The target is a bacterial phosphopantetheine-binding protein, or possibly one domain of it, and the binder is a minibinder of 78 residues.

Target sequence: MAVTANDVLELMKEAGIKASVVASLKNDVPLLSQGMDSLDIPIVAAAVEAKYGVKLSSAQSSQLKTINDLAAFLSK

Starting binder sequence: SRKEFLKKVREEAKKYVEQVKKYLTPEQYDRFLDSFDWAYDLLKERIKKDPNISEKTEERRAEKFFDRLEKILKIILQ

Co-folded model of the target and the binder:
Amino acid sequence: MAVTANDVLELMKEAGIKASVVASLKNDVPLLSQGMDSLDIPIVAAAVEAKYGVKLSSAQSSQLKTINDLAAFLSK
Amino acid sequence: SRKEFLKKVREEAKKYVEQVKKYLTPEQYDRFLDSFDWAYDLLKERIKKDPNISEKTEERRAEKFFDRLEKILKIILQ
Repeated sequence: MAVTANDVLELMKEAGIKASVVASLKNDVPLLSQGMDSLDIPIVAAAVEAKYGVKLSSAQSSQLKTINDLAAFLSK
Repeated sequence: SRKEFLKKVREEAKKYVEQVKKYLTPEQYDRFLDSFDWAYDLLKERIKKDPNISEKTEERRAEKFFDRLEKILKIILQ
């Protein structure tokens, strides 16, 4: 089943990222260019691993810059 | 100084890691260490960009770093 951008946003909230921050995020804009704290990235990666069984390295995460990028990656 | 700040954070983080180790399986501990190393490298990058930080800013950055470690721990333990 395909992973949607909304699935990623919900996962971020479940992982403990502040709901007001998640609500302000645009799906096609790089996360770090729209006010997301870079220290939240390891939290998202841990949550992705917990839910989807996919381990993200720091190198892979630098290539997956937007919510849409991550959703597409997880849908493969 | 930046070096002294990072040294203090690293020392406190080692204490935190030792405290959490006894509550984790070896597999969970490895996952936590991977996330910890990543988060610490990101903190170092952030501090590198700000050459003249105040004590108040140092304290706030340490608080944010440990807050994120706690969230990662919760994810691993769920």

The structures and the binding outcomes on this page are all computed estimates of interface quality; no experiment stands behind them.

The D34->Q/I75->M mutant is built on the starting design, which is the running best at this point. It is predicted to weaken binding sharply, so neither edit is kept. In binder helix 2, D34 forms a salt bridge with the target's K55, and Q34 only grazes that lysine. In helix 3, I75 packs against the target's A15, A46 and A47, and M75 loses A46. A neutral glutamine cannot pair with K55's charge, which may be part of the cost.

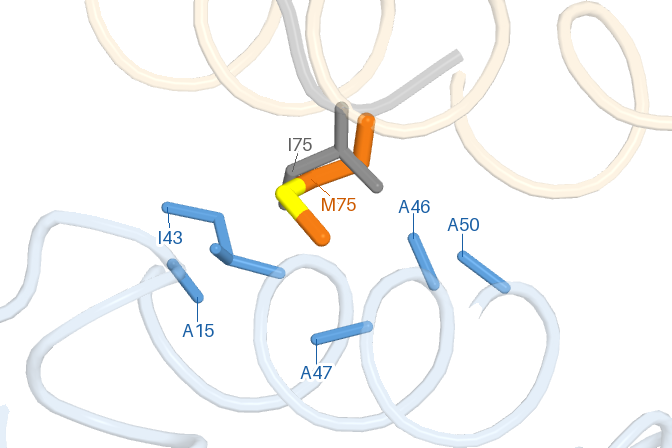
Close-up of I75->M, with the old side chain in gray, the new one in orange and target residues A15, I43, A46, A47 and A50 in blue. The close-ups each come from a single predicted structure, whose polar contacts are dashed; the text counts only contacts that most of the models share.

The I75->L/Q78->E mutant also starts from the starting design. Predicted affinity falls steeply, and the running best stands. L75 still packs on the target's A15, A46 and A47, just as I75 does. Near the binder's C-terminus, Q78 has only a slight contact with the target's A50, and E78 has none that lasts. These contacts don't explain so large a drop.

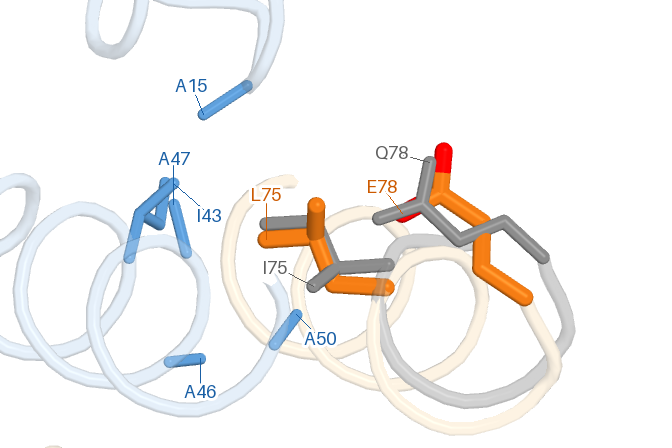
Close-up of I75->L and Q78->E beside target residues A15, I43, A46, A47 and A50.

The R31->L/I75->F mutant takes the same helix 3 position to an aromatic. Binding is predicted to weaken by a wide margin, and the edits are dropped. F75 reaches the target's L11, E14, A15, A47 and A50 but gives up A46, while the binder's K71 loses its packing on the target's G16. In helix 2, L31 settles against the target's A46 and E49, where R31 has only light contact with E49 and A50. The bulkier ring possibly disturbs its neighbors; more contacts at one position do not make a better interface here.

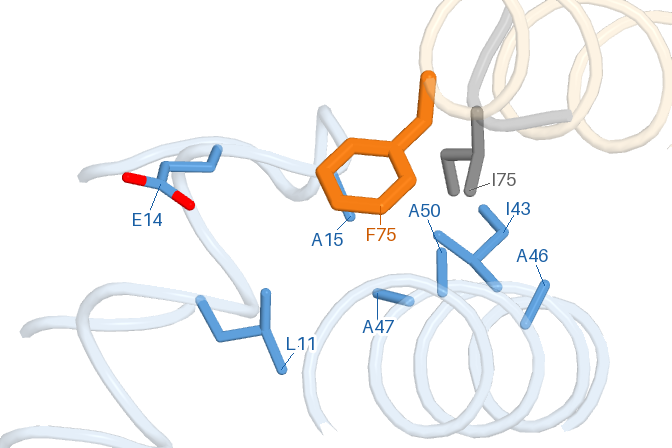
Close-up of I75->F with target residues L11, E14, A15, I43, A46, A47 and A50.

The R31->K/I72->P mutant edits helix 2 and helix 3. It is predicted to weaken binding greatly, and the running best is unchanged. I72 normally packs on the target's P42 and I43. Neither new side chain is placed reliably by the model, so there are no trustworthy new contacts to compare. Proline is a poor fit inside a helix, a likely contributor to the loss.

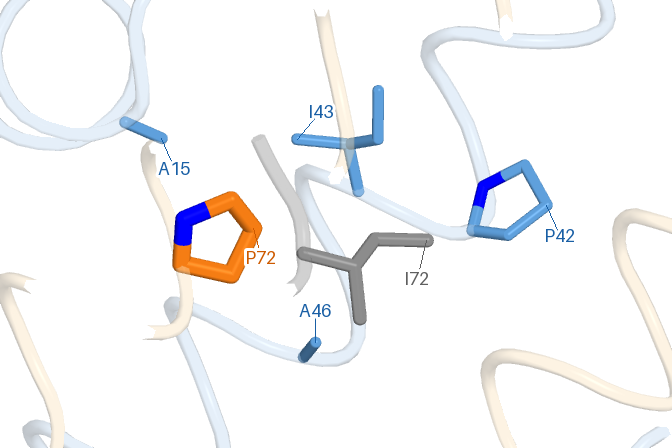
Close-up of I72->P with target residues A15, P42, I43 and A46.

The A39->K/K71->I mutant swaps a small residue for a charged one in helix 2, and a charged one for a greasy one in helix 3. Predicted affinity drops heavily, and both edits are left behind. K71 hydrogen-bonds to the backbone of the target's G16 and packs on G16 and I43; A39 lightly touches the target's L39 and P42. Both replacements end up in uncertain positions. Isoleucine's side chain cannot hydrogen-bond, so the link to G16 is presumably lost.

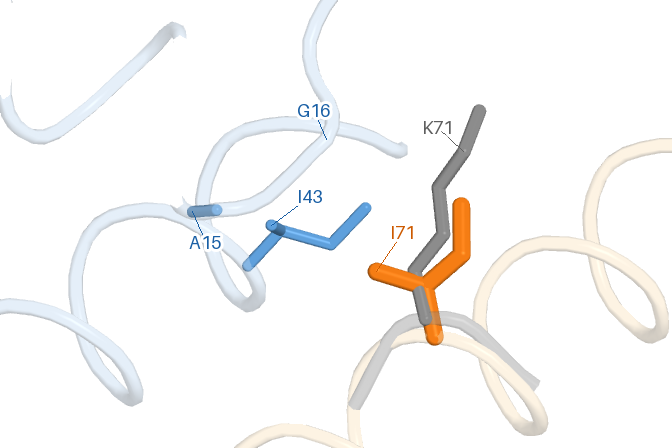
Close-up of K71->I with target residues A15, G16 and I43.

The W38->S/F65->I mutant trims two aromatics. A large loss of binding is predicted, and the running best stays. W38, in helix 2, packs on the target's I41, P42, A45, S57, S58 and S61, while F65, in helix 3, only brushes the target's L39. The model gives neither S38 nor I65 a dependable position. Serine is far too small to fill the space of a tryptophan, which probably matters, though F65->I may add to the damage.

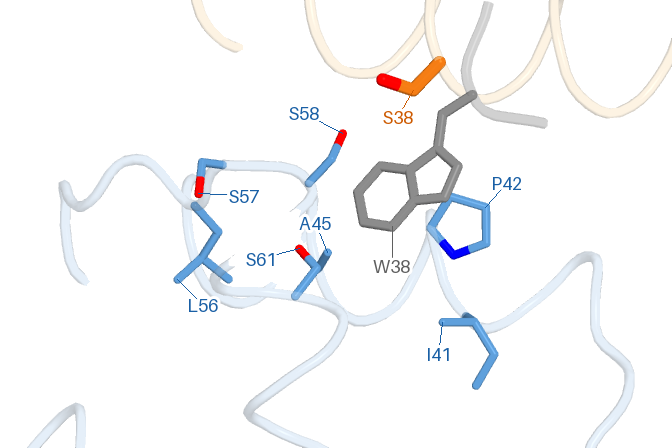
Close-up of W38->S with target residues I41, P42, A45, L56, S57, S58 and S61.

The R46->E/E55->A mutant reverses a charge in helix 2 and removes one in helix 3. It is predicted to strengthen binding and becomes the running best, with both edits carried forward. R46 has a salt bridge with the target's D37, a hydrogen bond to S38 and packing on L39; E46 keeps only a faint contact with S38. Residue 55 is clear of the target before and after. The binder's R61 now forms the salt bridge with D37, which may offset the one lost, but the contacts don't show why the result is a net gain.

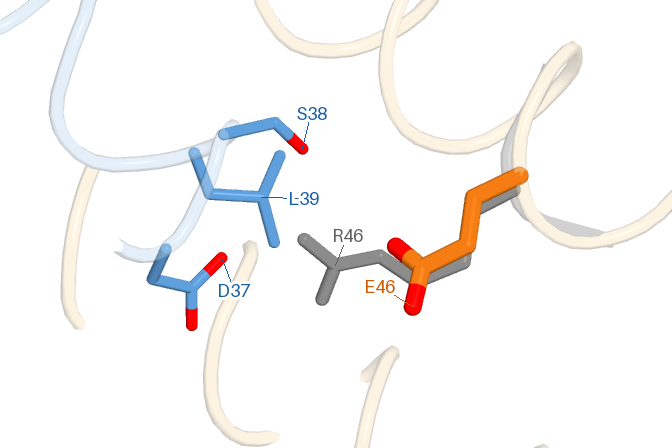
Close-up of R46->E with target residues D37, S38 and L39.

The S35->T/L43->V mutant makes two modest changes in helix 2. Predicted affinity nonetheless falls far, and the running best holds. T35 packs on the target's P42, which S35 only touches, and V43 packs on the target's L39, where L43 makes slight contact. Elsewhere, R61 loses its salt bridge with the target's D37 to the binder's K64, and I72 comes off P42. The local gains seem to be outweighed by these shifts.

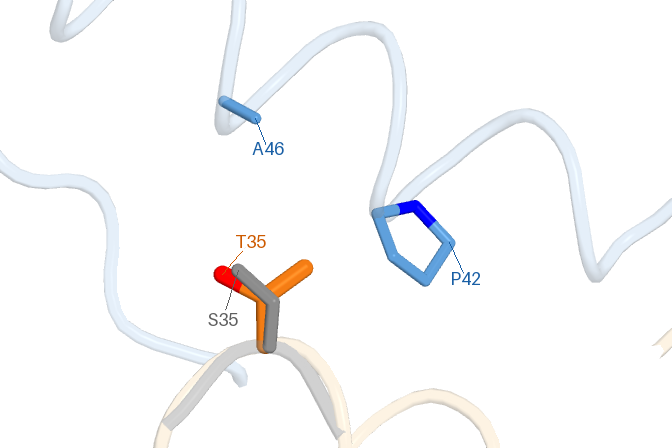
Close-up of S35->T with target residues P42 and A46.

The R61->K/R68->Q mutant alters two helix 3 arginines. Binding is predicted to weaken severely, so both arginines remain. R61 pairs with the target's D37, whereas K61 just skims the target's L39, and K64 takes over D37. R68 has salt bridges with the target's D37 and D40; Q68 has hydrogen bonds to D40 and to the backbone of L39, and still packs on L39 and I43. Uncharged glutamine cannot form a salt bridge, a plausible part of the loss.

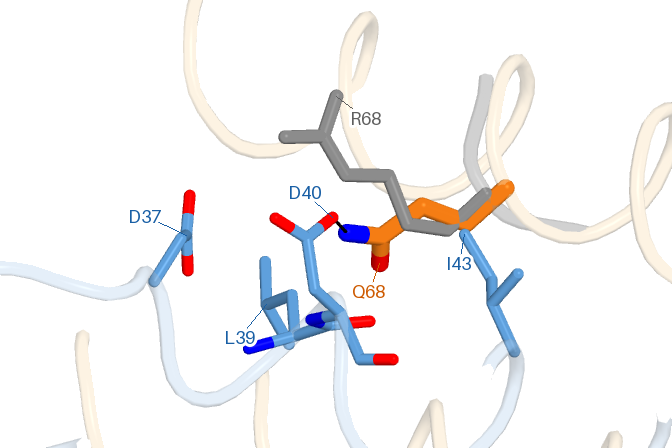
Close-up of R68->Q with target residues D37, L39, D40 and I43.

The I72->V/Q78->N mutant shortens two side chains. It is predicted to weaken binding, though less drastically than many of the mutants above, and the running best is kept. V72 still packs on the target's I43 and gains A46, but it loses P42. N78 no longer has the slight contact with A50 that Q78 has, and the binder's E46 now lies close to the target's D37, which has the same charge. Valine's smaller size could explain the lost P42 contact.

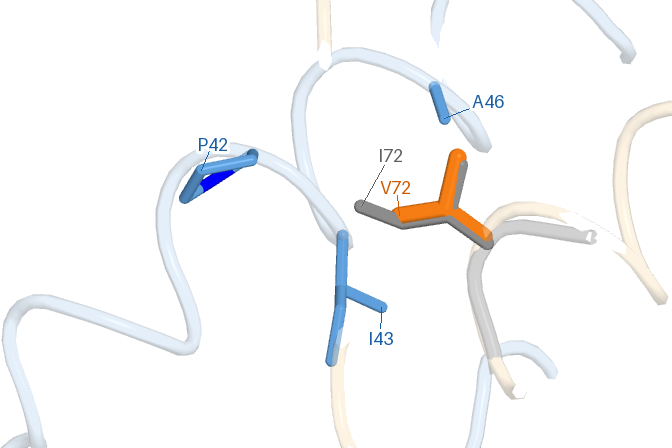
Close-up of I72->V with target residues P42, I43 and A46.

The A39->H/L43->I mutant returns to helix 2. Predicted affinity declines markedly, and neither edit is retained. H39 hydrogen-bonds to the backbone of the target's L39 and packs on P42, both more than A39 manages, while I43 touches L39 as lightly as L43 does. But R61 loses the target's D37, I72 loses P42, and E46 sits near D37's like charge. The new polar contact apparently doesn't pay for these changes.

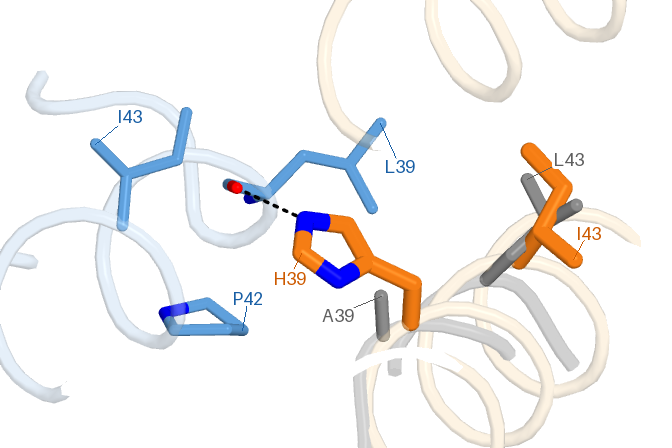
Close-up of A39->H and L43->I with target residues L39, P42 and I43.

The L42->V/F65->Y mutant leaves predicted binding about where it was, and the running best is not replaced. In helix 2, V42 packs on the target's S38 and L39 instead of P42, while A39 now packs on P42. In helix 3, Y65 packs on the target's L39, which F65 barely meets. Gains and losses may simply balance.

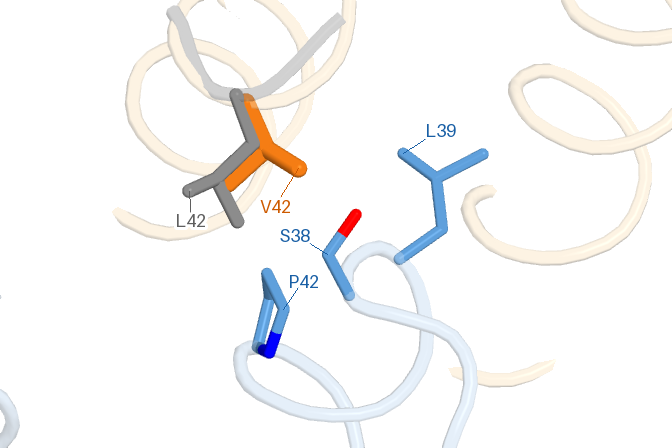
Close-up of L42->V with target residues S38, L39 and P42.

The R68->K/I72->W mutant changes two contact residues in helix 3. It is predicted to weaken binding very strongly, and the running best survives. R68 has salt bridges with the target's D37 and D40, and I72 packs on P42 and I43. The model cannot settle either new side chain. Lysine keeps the positive charge, so charge alone doesn't account for the loss; tryptophan's bulk may be a problem in isoleucine's place.

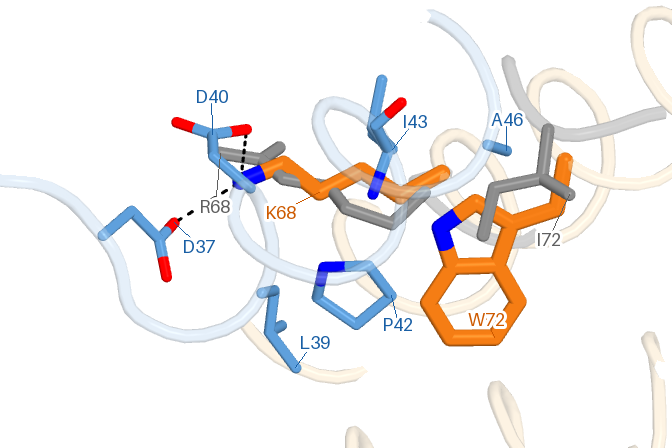
Close-up of R68->K and I72->W with target residues D37, L39, D40, P42, I43 and A46.

The A39->L/L42->I mutant adjusts two greasy positions in helix 2. Predicted affinity rises, and both edits join the running best. L39 of the binder packs on the target's L39 and P42, which A39 only touches. I42 packs on the target's S38, L39 and P42, where L42 has P42 alone. K71 also regains its hydrogen bond to the backbone of the target's G16. Broader nonpolar contact is a reasonable explanation, but the two edits are not separated.

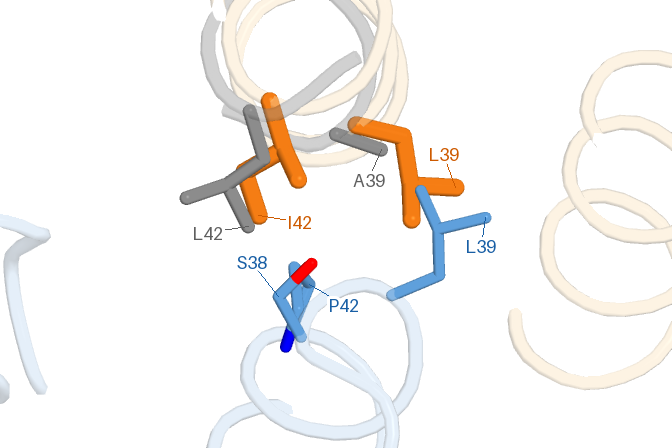
Close-up of L42->I and A39->L with target residues S38, L39 and P42.

The R61->M/I75->Y mutant edits both ends of the helix 3 contact surface. Binding is predicted to weaken profoundly, and the running best stays put. M61 has no lasting target contact, where R61 pairs with D37 and packs on L39; K64 picks up both. Y75 still packs on the target's A15, A46 and A47, yet the D34 salt bridge with K55 disappears, as do K71's contacts with G16's backbone and I43. Methionine has no charge to offer D37, which likely hurts.

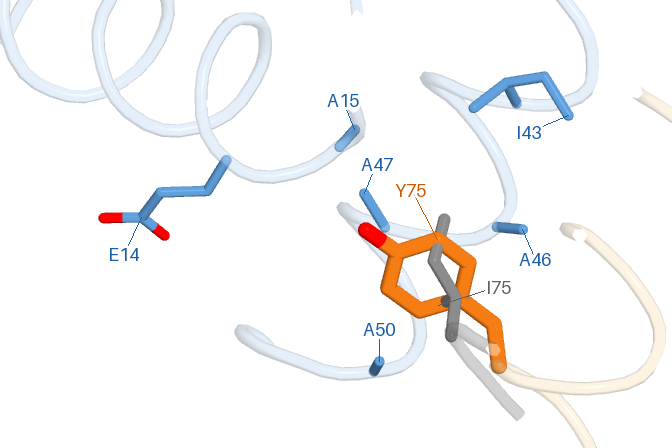
Close-up of I75->Y with target residues E14, A15, I43, A46, A47 and A50.

The K7->A/K22->P mutant changes two helix 1 residues. Predicted binding stays essentially level, and the running best is not replaced. Neither position has steady contact with the target before or after, which fits the flat result.

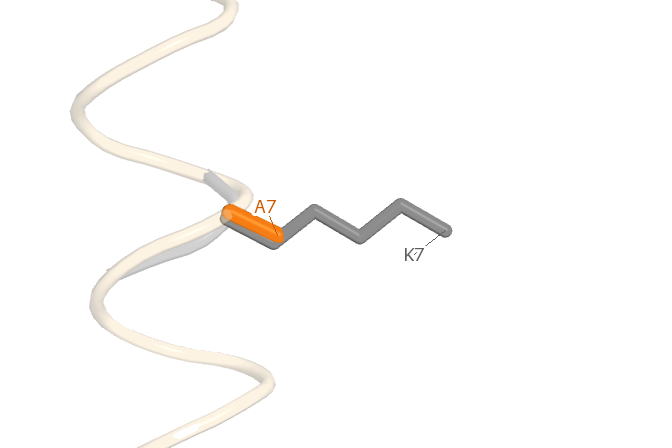
Close-up of K7->A, where no target residue is close enough to be drawn.

The overall best is therefore the A39->L/L42->I mutant, which also carries R46->E and E55->A. It is predicted to bind far better than the starting design.

Final binder sequence: SRKEFLKKVREEAKKYVEQVKKYLTPEQYDRFLDSFDWLYDILKEEIKKDPNISAKTEERRAEKFFDRLEKILKIILQ

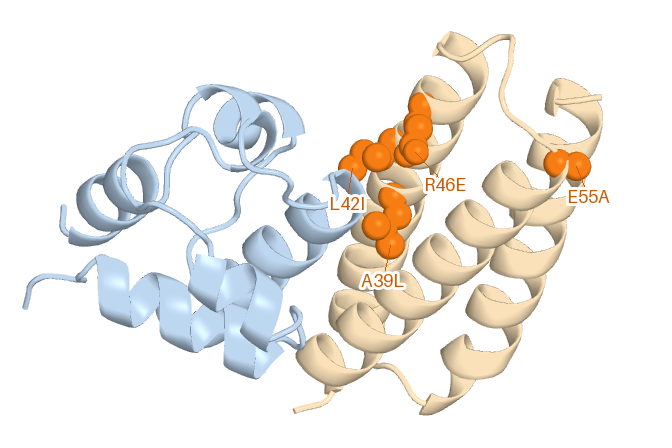
The whole final complex, with the target in pale blue, the binder in pale orange and the side chains that differ from the start shown as orange spheres.

For this target, the predictions favor a binder with a greasy center and charges around it. In helix 2, W38 covers the target's I41, P42 and A45 and the serines at 57, 58 and 61, and the one smaller residue tried there fares badly. Beside it, nonpolar L39 and I42 suit the target's L39 and P42; lysine and histidine at position 39 both come with large losses. In helix 3, isoleucine is favored at 72 and 75. Valine at 72 is the mildest of its replacements, and at 75 methionine, leucine, phenylalanine and tyrosine all accompany large losses, even when contacts look preserved.

Around that center, the target's D37 and D40 call for positive charge, supplied by R61 and R68. Lysine does not stand in well for either arginine, and K64 reaching D37 does not rescue the mutants in which R61 lets go. D34 answers the target's K55, and K71 suits the backbone of G16. Position 46 needs no arginine once R61 holds D37.

Nearly all of this comes from paired edits, so the blame or credit for any single residue stays tentative. What the predictions advise against is proline or tryptophan at 72, loss of charge at 61 or 68, and judging an edit only by the contacts it adds.